Engineering an antibody Fv against a WGR domain-containing protein

The target was a WGR domain-containing protein from Methylobacterium tardum, or possibly a single domain of it. Its binding site comprised several strands, a short loop and an adjoining helical surface.

Target sequence: MQSQCVTYRVLERLDGRFDIEVTGTNGFTVQREGFTSVTEADAALRDLRAALSIRRWHLVPQGGPALA

Starting antibody Fv: VH: EVQLVESGGGLVQPGGSLRLSCAASGFTVSDYDIHWVRQAPGKGLEWVAYIYTKYGRTSYADSVKGRFTISADTSKNTAYLQMNSLRAEDTAVYYCARLIYDPTSFLVIALAYWGQGTLVTVSS VL: DIQMTQSPSSLSASVGDRVTITCRASQSTVFDLAWYQQKPGKAPKLLIYSDSTLQSGVPSRFSGSRSGTDFTLTISSLQPEDFATYYCQQFDFGSGITFGQGTKVEIK

Folding the sequences together gives this model.
Amino acid sequence: MQSQCVTYRVLERLDGRFDIEVTGTNGFTVQREGFTSVTEADAALRDLRAALSIRRWHLVPQGGPALA
Amino acid sequence: EVQLVESGGGLVQPGGSLRLSCAASGFTVSDYDIHWVRQAPGKGLEWVAYIYTKYGRTSYADSVKGRFTISADTSKNTAYLQMNSLRAEDTAVYYCARLIYDPTSFLVIALAYWGQGTLVTVSS
Amino acid sequence: DIQMTQSPSSLSASVGDRVTITCRASQSTVFDLAWYQQKPGKAPKLLIYSDSTLQSGVPSRFSGSRSGTDFTLTISSLQPEDFATYYCQQFDFGSGITFGQGTKVEIK
């Protein structure tokens, strides 16, 4: 069994839309852009997580520093 | 109309350097991935590198990592591939390409737009 | 990492023949497959993305399908302009973008 983590972040655009950036273990990044709501973005992440589970890859949020 | 035009290919000795250009029109280079794909004479396609300047992302194939650097100049709407420490096996036609973009598509990775290619020959 | 094994390496066919080209992934894939056509001296041309979606301007005689880790490009009735080399292409976070080695379709 080979378990790996793939990180994601959700980026809010100035026009109120959302982009998803997904980064693999070798630093290769893919994007899907222009989601119209956080609900649409979350649905896409749920679908991606299900797809990645085929390879036993875990989709985890890219940690950001908490601002003090 | 999306167009990509490569330039800067030529003959270079092993260990030498060369800089390729990918001039884009019909889109803003900072808004899209730009990929380099090469093809050795009589051989298949090999992905080399990509840049996505909007979020500061680059990646390289293991075969070129540490020797090639991809960059972009948004004022010229142009991406570049700086190739250093060139080897005979780097001899190829180098294409730049852009991914198909469809905001409604789930994670599609396909190269819809290609330039004409520029030949790099590394020969001693 | 995922490797794509494309078969056959070459084939000879006549105008009107049904042609089938296969790519097999070494592991289950997450991202969709793309197919390209390349004629001598020209850049590759995207034919199919998302396993089976035709790129704009591509004739309907081209089709793509998947079964597990096997992916198939089919030309239902070969035309003179279809003699070319065909490549499959996948993406995976471990290996990045990887192409099959190509299938040359030649006139019989």

All structures and binding outcomes described here were predicted computationally, and none was measured. Residues are numbered sequentially along each chain. Antibody residues carry the label HC (heavy chain) or LC (light chain), and unlabelled residues belong to the target. The starting design served as the first lead.

1. LC S28G and LC V30L, both in CDR-L1, were together predicted to be neutral. LC V30 had rested against A51, L52 and R55, whereas leucine exchanged A51 for W57 and added a backbone hydrogen bond to R55. Glycine gave up only marginal contacts, but the salt bridge from LC D92 to R55 disappeared. Gains and losses may have cancelled, and the pair was not kept.

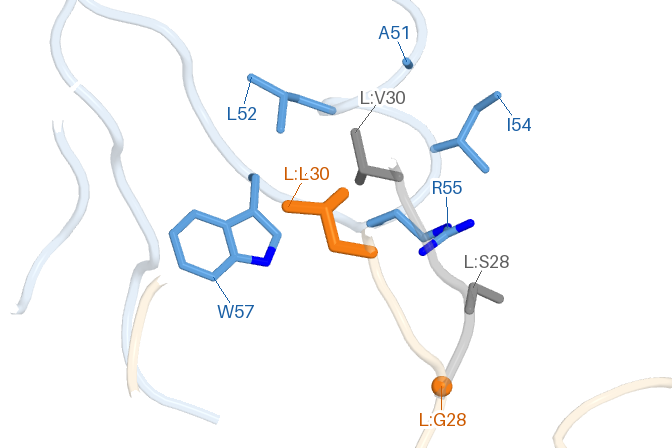
LC V30L and LC S28G are shown with target A51, L52, R55 and W57, with old side chains in gray, new ones in orange and target residues in blue. The close-ups each come from a single predicted structure, whose polar contacts are dashed; some don't hold up in repeat predictions, and the text doesn't count them.

2. HC F106Y, in CDR-H3, left the modelled interaction about the same. Phenylalanine had touched A44 and L48, while tyrosine lay farther along the helix, against D47, L48 and A51. One small patch was apparently traded for another, and the starting design remained the current lead.

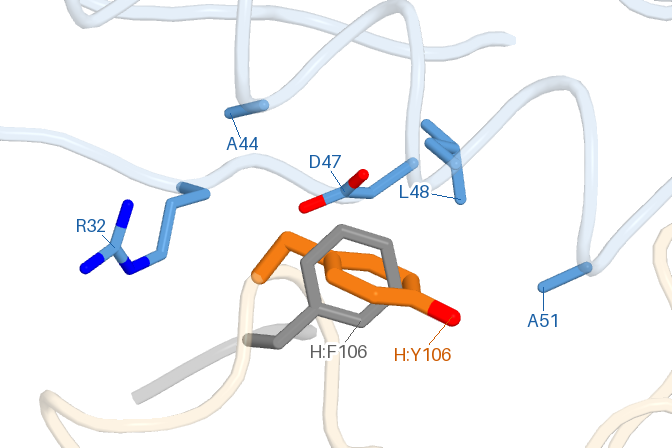
HC F106Y is shown with target A44, D47, L48 and A51.

3. The combination of HC Y52D, HC T104R, LC S28T and LC I97D was disfavored by the calculation. The variant could not be placed reliably on the target, so its contacts were unknown. Of the four original residues, only HC Y52 in CDR-H2 had been well engaged, lying against Q31 and hydrogen bonding to E33. Its loss was a plausible cause, though not an isolated one.

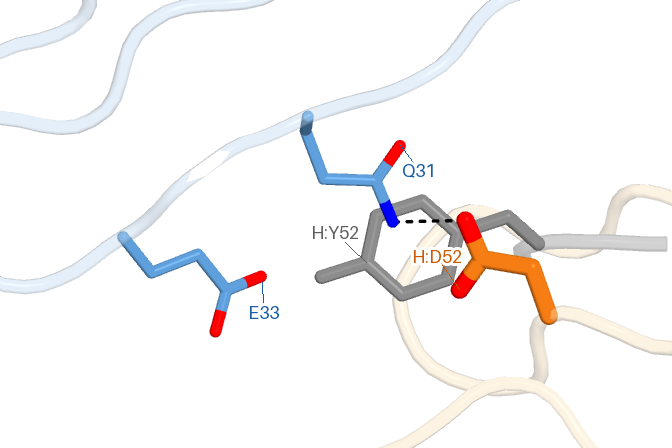
HC Y52D is shown with target Q31 and E33.

4. HC R57E, HC S105N, LC Q27E and LC D92Q had a strongly negative predicted effect, and no dependable binding mode emerged. HC R57 had formed a salt bridge with E21, HC S105 a backbone hydrogen bond with R32, and both LC residues had held R55. With so many polar contacts altered at once, no single mutation could be blamed.

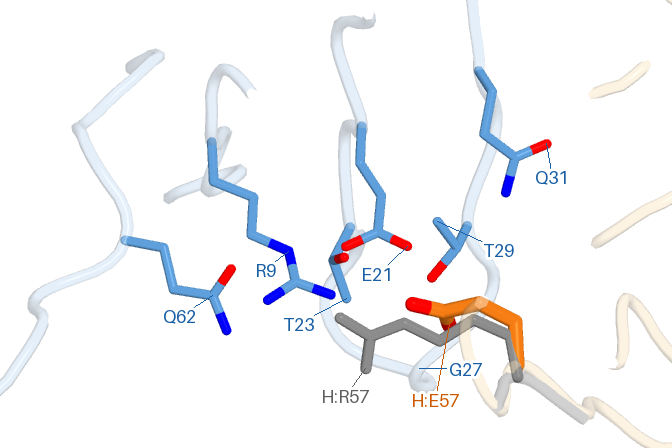
HC R57E, overlaid on the earlier design's pose, is shown with target R9, E21 and T29.

5. With HC R57S and HC Y101R, the modelled interaction got stronger, and the variant became the current lead. HC R57 had paired with E21 but also sat near the positively charged R9. Serine kept a hydrogen bond to E21 without that repulsion. In CDR-H3, a tyrosine that had only grazed E33 became an arginine forming a salt bridge with it. The pair probably moved positive charge to a more suitable place.

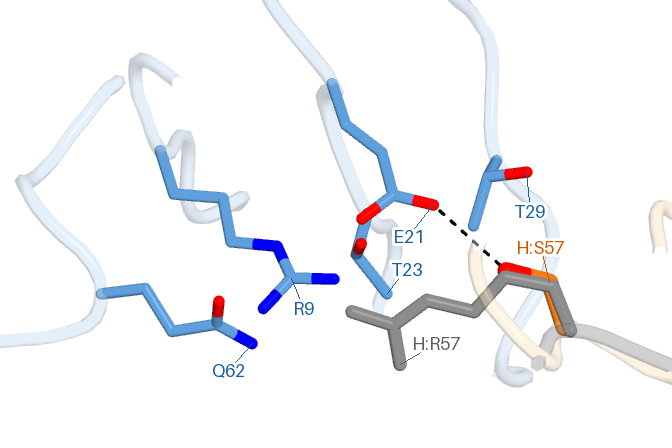
HC R57S is shown with target R9, E21 and T29.

6. HC T104Q with HC F106Q was predicted to be deleterious. In the current lead, HC F106 sat between strands and helix, contacting I20, V22, Q31, R32, A44 and L48. Glutamine reached only D47 and the backbone of L48, suggesting that a polar amide suited this largely hydrophobic pocket poorly. HC position 104 made little contact in either form.

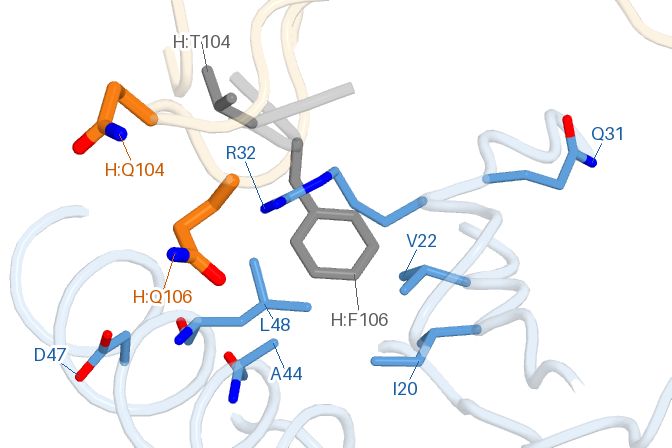
HC F106Q and HC T104Q are shown with target I20, V22, R32, D47 and L48.

7. HC F106Y, now tested in the current lead, made the modelled interaction weaker. Tyrosine contacted R32, F35 and A44 but lost I20, V22, Q31 and L48, and the antibody shifted on the target. The hydroxyl tolerated in trial 2 was probably harder to accommodate once the ring sat deeper. The effect of a mutation thus depended on its background.

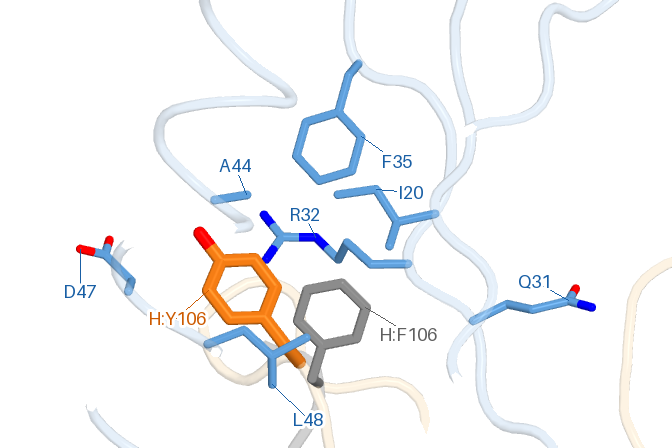
HC F106Y is shown with target I20, R32, F35, A44 and L48.

8. For HC S59N, HC R101P, HC S105M and HC F106L, the predicted effect was negative. Asparagine added hydrogen bonds to the backbone of N26 and G27, and methionine merely brushed R32. However, proline removed the E33 salt bridge, and leucine retained only R32 and L48 of the pocket contacts. These losses likely outweighed the new bonds.

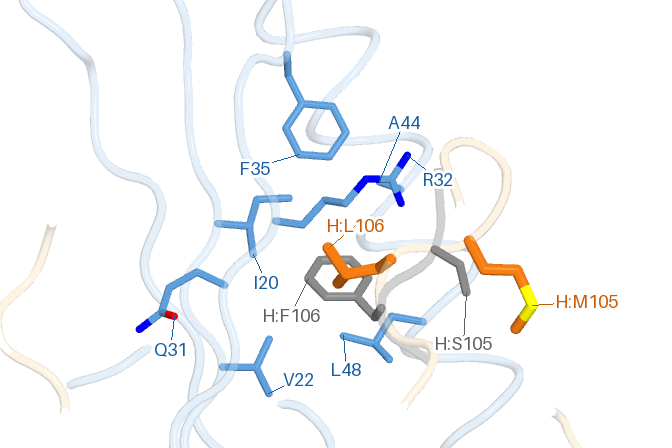
HC F106L and HC S105M are shown with target I20, V22, R32 and L48.

9. LC V30F was disfavored by the calculation. Phenylalanine preserved valine's contacts with L52, R55 and W57 but lost A51. In CDR-L3, LC D92 also lost contact with W57, and LC F93 with F28. The ring may have been too bulky to fit without disturbing its neighbors.

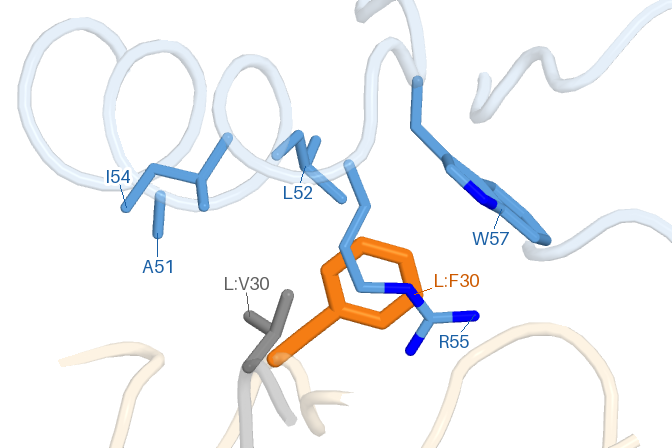
LC V30F is shown with target A51, L52, R55 and W57.

10. HC Y50W, HC Y52F, HC R101Y and HC T104V were predicted to be highly deleterious. The new rings at HC positions 50 and 52 still touched the target, but the tyrosines' hydrogen bonds to G27, T29 and E33 were gone. The salt bridge from HC R101 gave way to a hydrogen bond with the E33 backbone, and valine scarcely reached A44. Aromatic packing apparently could not replace this polar network.

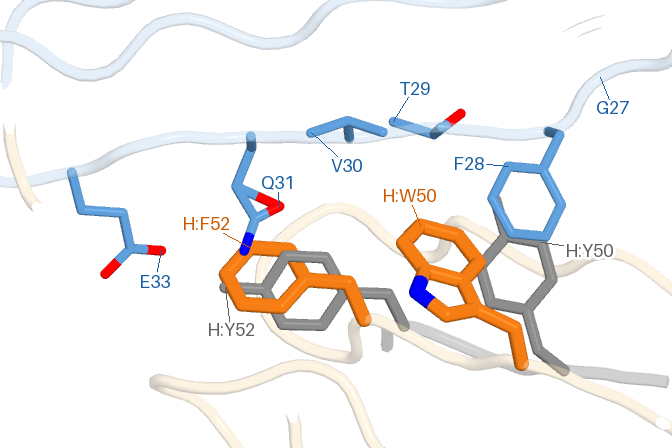
HC Y50W and HC Y52F are shown with target G27, F28, T29, Q31 and E33.

11. HC D33N, in CDR-H1, had a positive predicted effect and was carried forward. Both side chains only grazed Q31, so direct contacts did not explain the gain, although HC Y55 recovered a hydrogen bond to D19. Removing a negative charge may have helped against strands bearing D19, E21 and E33.

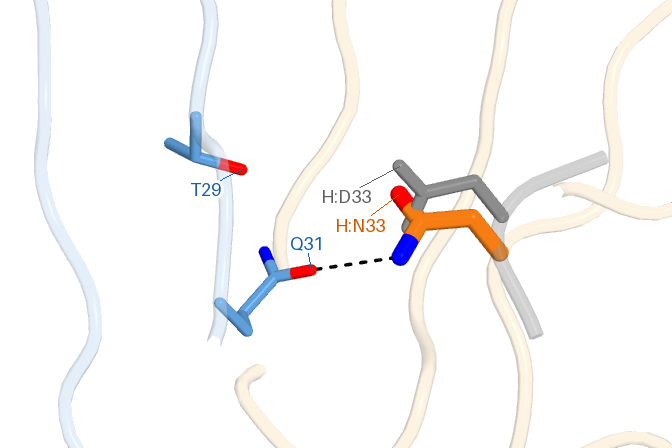
HC D33N is shown with target T29 and Q31.

12. HC L107F, HC I109L and HC A110R, all in CDR-H3, were favored by the calculation and entered the current lead. Phenylalanine extended the existing L48 contact to A51. HC L109 settled against F28, whereas isoleucine had only brushed V30. HC position 110 had no lasting contact before or after. Fuller coverage of the hydrophobic surface was a reasonable explanation, but the mutations were not tested separately.

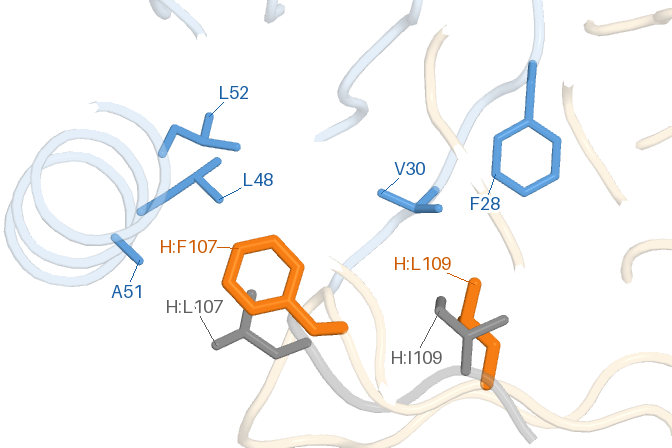
HC L107F and HC I109L are shown with target F28, V30, L48 and A51.

13. With HC R101L and HC S105F, the modelled interaction got much weaker. Leucine still lay against Q31 but could reproduce neither arginine's hydrogen bond to it nor the E33 salt bridge. Phenylalanine, like serine, hardly reached R32. Together with trials 8 and 10, this pointed to HC R101 as important, although other mutations had accompanied its removal each time.

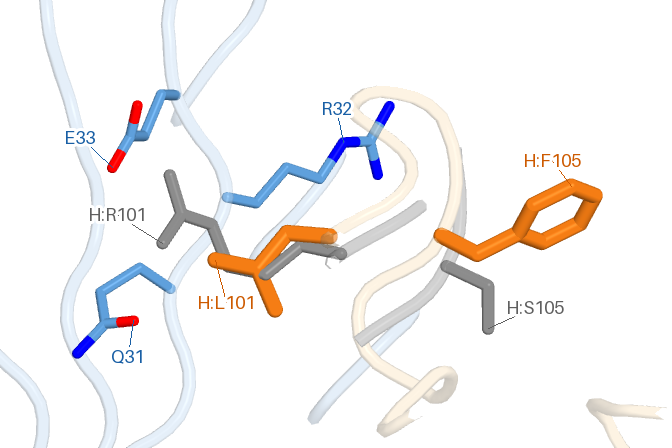
HC R101L and HC S105F are shown with target Q31, R32 and E33.

14. HC A112D, near the end of CDR-H3, was predicted to be beneficial and was retained. Neither residue made a stable target contact, so the effect was presumably indirect, perhaps through loop conformation. Elsewhere, LC D92 gained contact with W57, LC F93 formed a backbone hydrogen bond to T25, and HC K54 no longer sat near the like-charged R13.

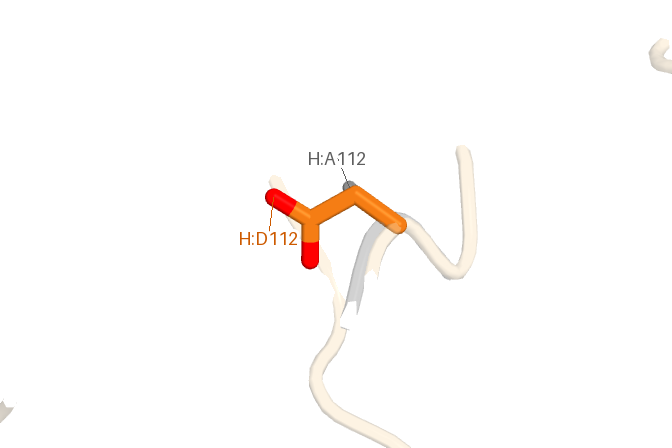
HC A112D is shown, with no target residue close enough to be drawn.

15. HC K54N, HC Y55W, HC S57D and HC S59N, all in CDR-H2, had a positive predicted effect and were adopted. Tryptophan lay across R9, D19, E21 and Q31, keeping tyrosine's hydrogen bond to E33 but not the one to D19. Aspartate exchanged serine's bond to E21 for bonds to T29 and Q31, despite sitting near the negative charge of E21. HC K54N gave up a salt bridge with E33, and HC position 59 remained peripheral. The broader ring and new hydrogen bonds may have compensated, but the contacts did not clearly account for the gain.

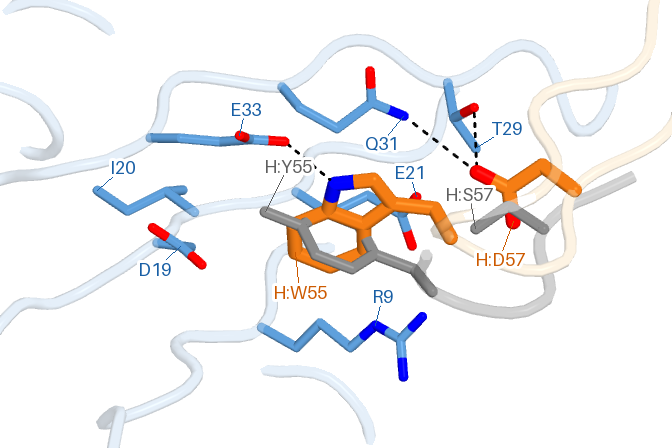
HC Y55W and HC S57D are shown with target R9, D19, E21, T29, Q31 and E33.

The design from trial 15 was the best overall, with a confidently modelled interface and a predicted interaction far stronger than at the start. It carried the HC mutations D33N, K54N, Y55W, R57D, S59N, Y101R, L107F, I109L, A110R and A112D, and its LC was unchanged.

Final design: VH: EVQLVESGGGLVQPGGSLRLSCAASGFTVSDYNIHWVRQAPGKGLEWVAYIYTNWGDTNYADSVKGRFTISADTSKNTAYLQMNSLRAEDTAVYYCARLIRDPTSFFVLRLDYWGQGTLVTVSS VL: DIQMTQSPSSLSASVGDRVTITCRASQSTVFDLAWYQQKPGKAPKLLIYSDSTLQSGVPSRFSGSRSGTDFTLTISSLQPEDFATYYCQQFDFGSGITFGQGTKVEIK

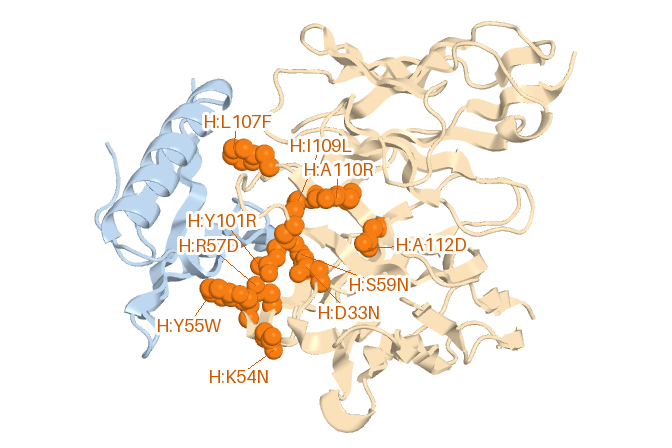
The whole final complex is shown with the target in pale blue, the binder in pale orange and side chains that differ from the start as orange spheres.

On the polar side of the site, the predictions favored a hydrogen-bonding network around T29, Q31 and E33. It was supplied by tyrosines at HC positions 50 and 52, a large aromatic at HC 55, a short polar or acidic side chain at HC 57, and arginine at HC 101. Neutral asparagine was preferred to aspartate at HC 33, and aspartate to alanine at HC 112, although neither position made much direct contact.

On the hydrophobic side, the predictions favored phenylalanine at HC 106 among I20, V22 and L48, with HC F107 against the helix and HC L109 against F28 and V30. LC F93 spanned the surface from V6 and V22 to L52 and W57, while LC Q27 and LC D92 held R55, although none of these three was tested alone. The changes to avoid, according to the calculation, were tyrosine in the HC 106 pocket and phenylalanine at LC 30. It also disfavored combinations that put glutamine or leucine at HC 106, removed HC R101, or stripped the hydroxyls from HC Y50 and HC Y52.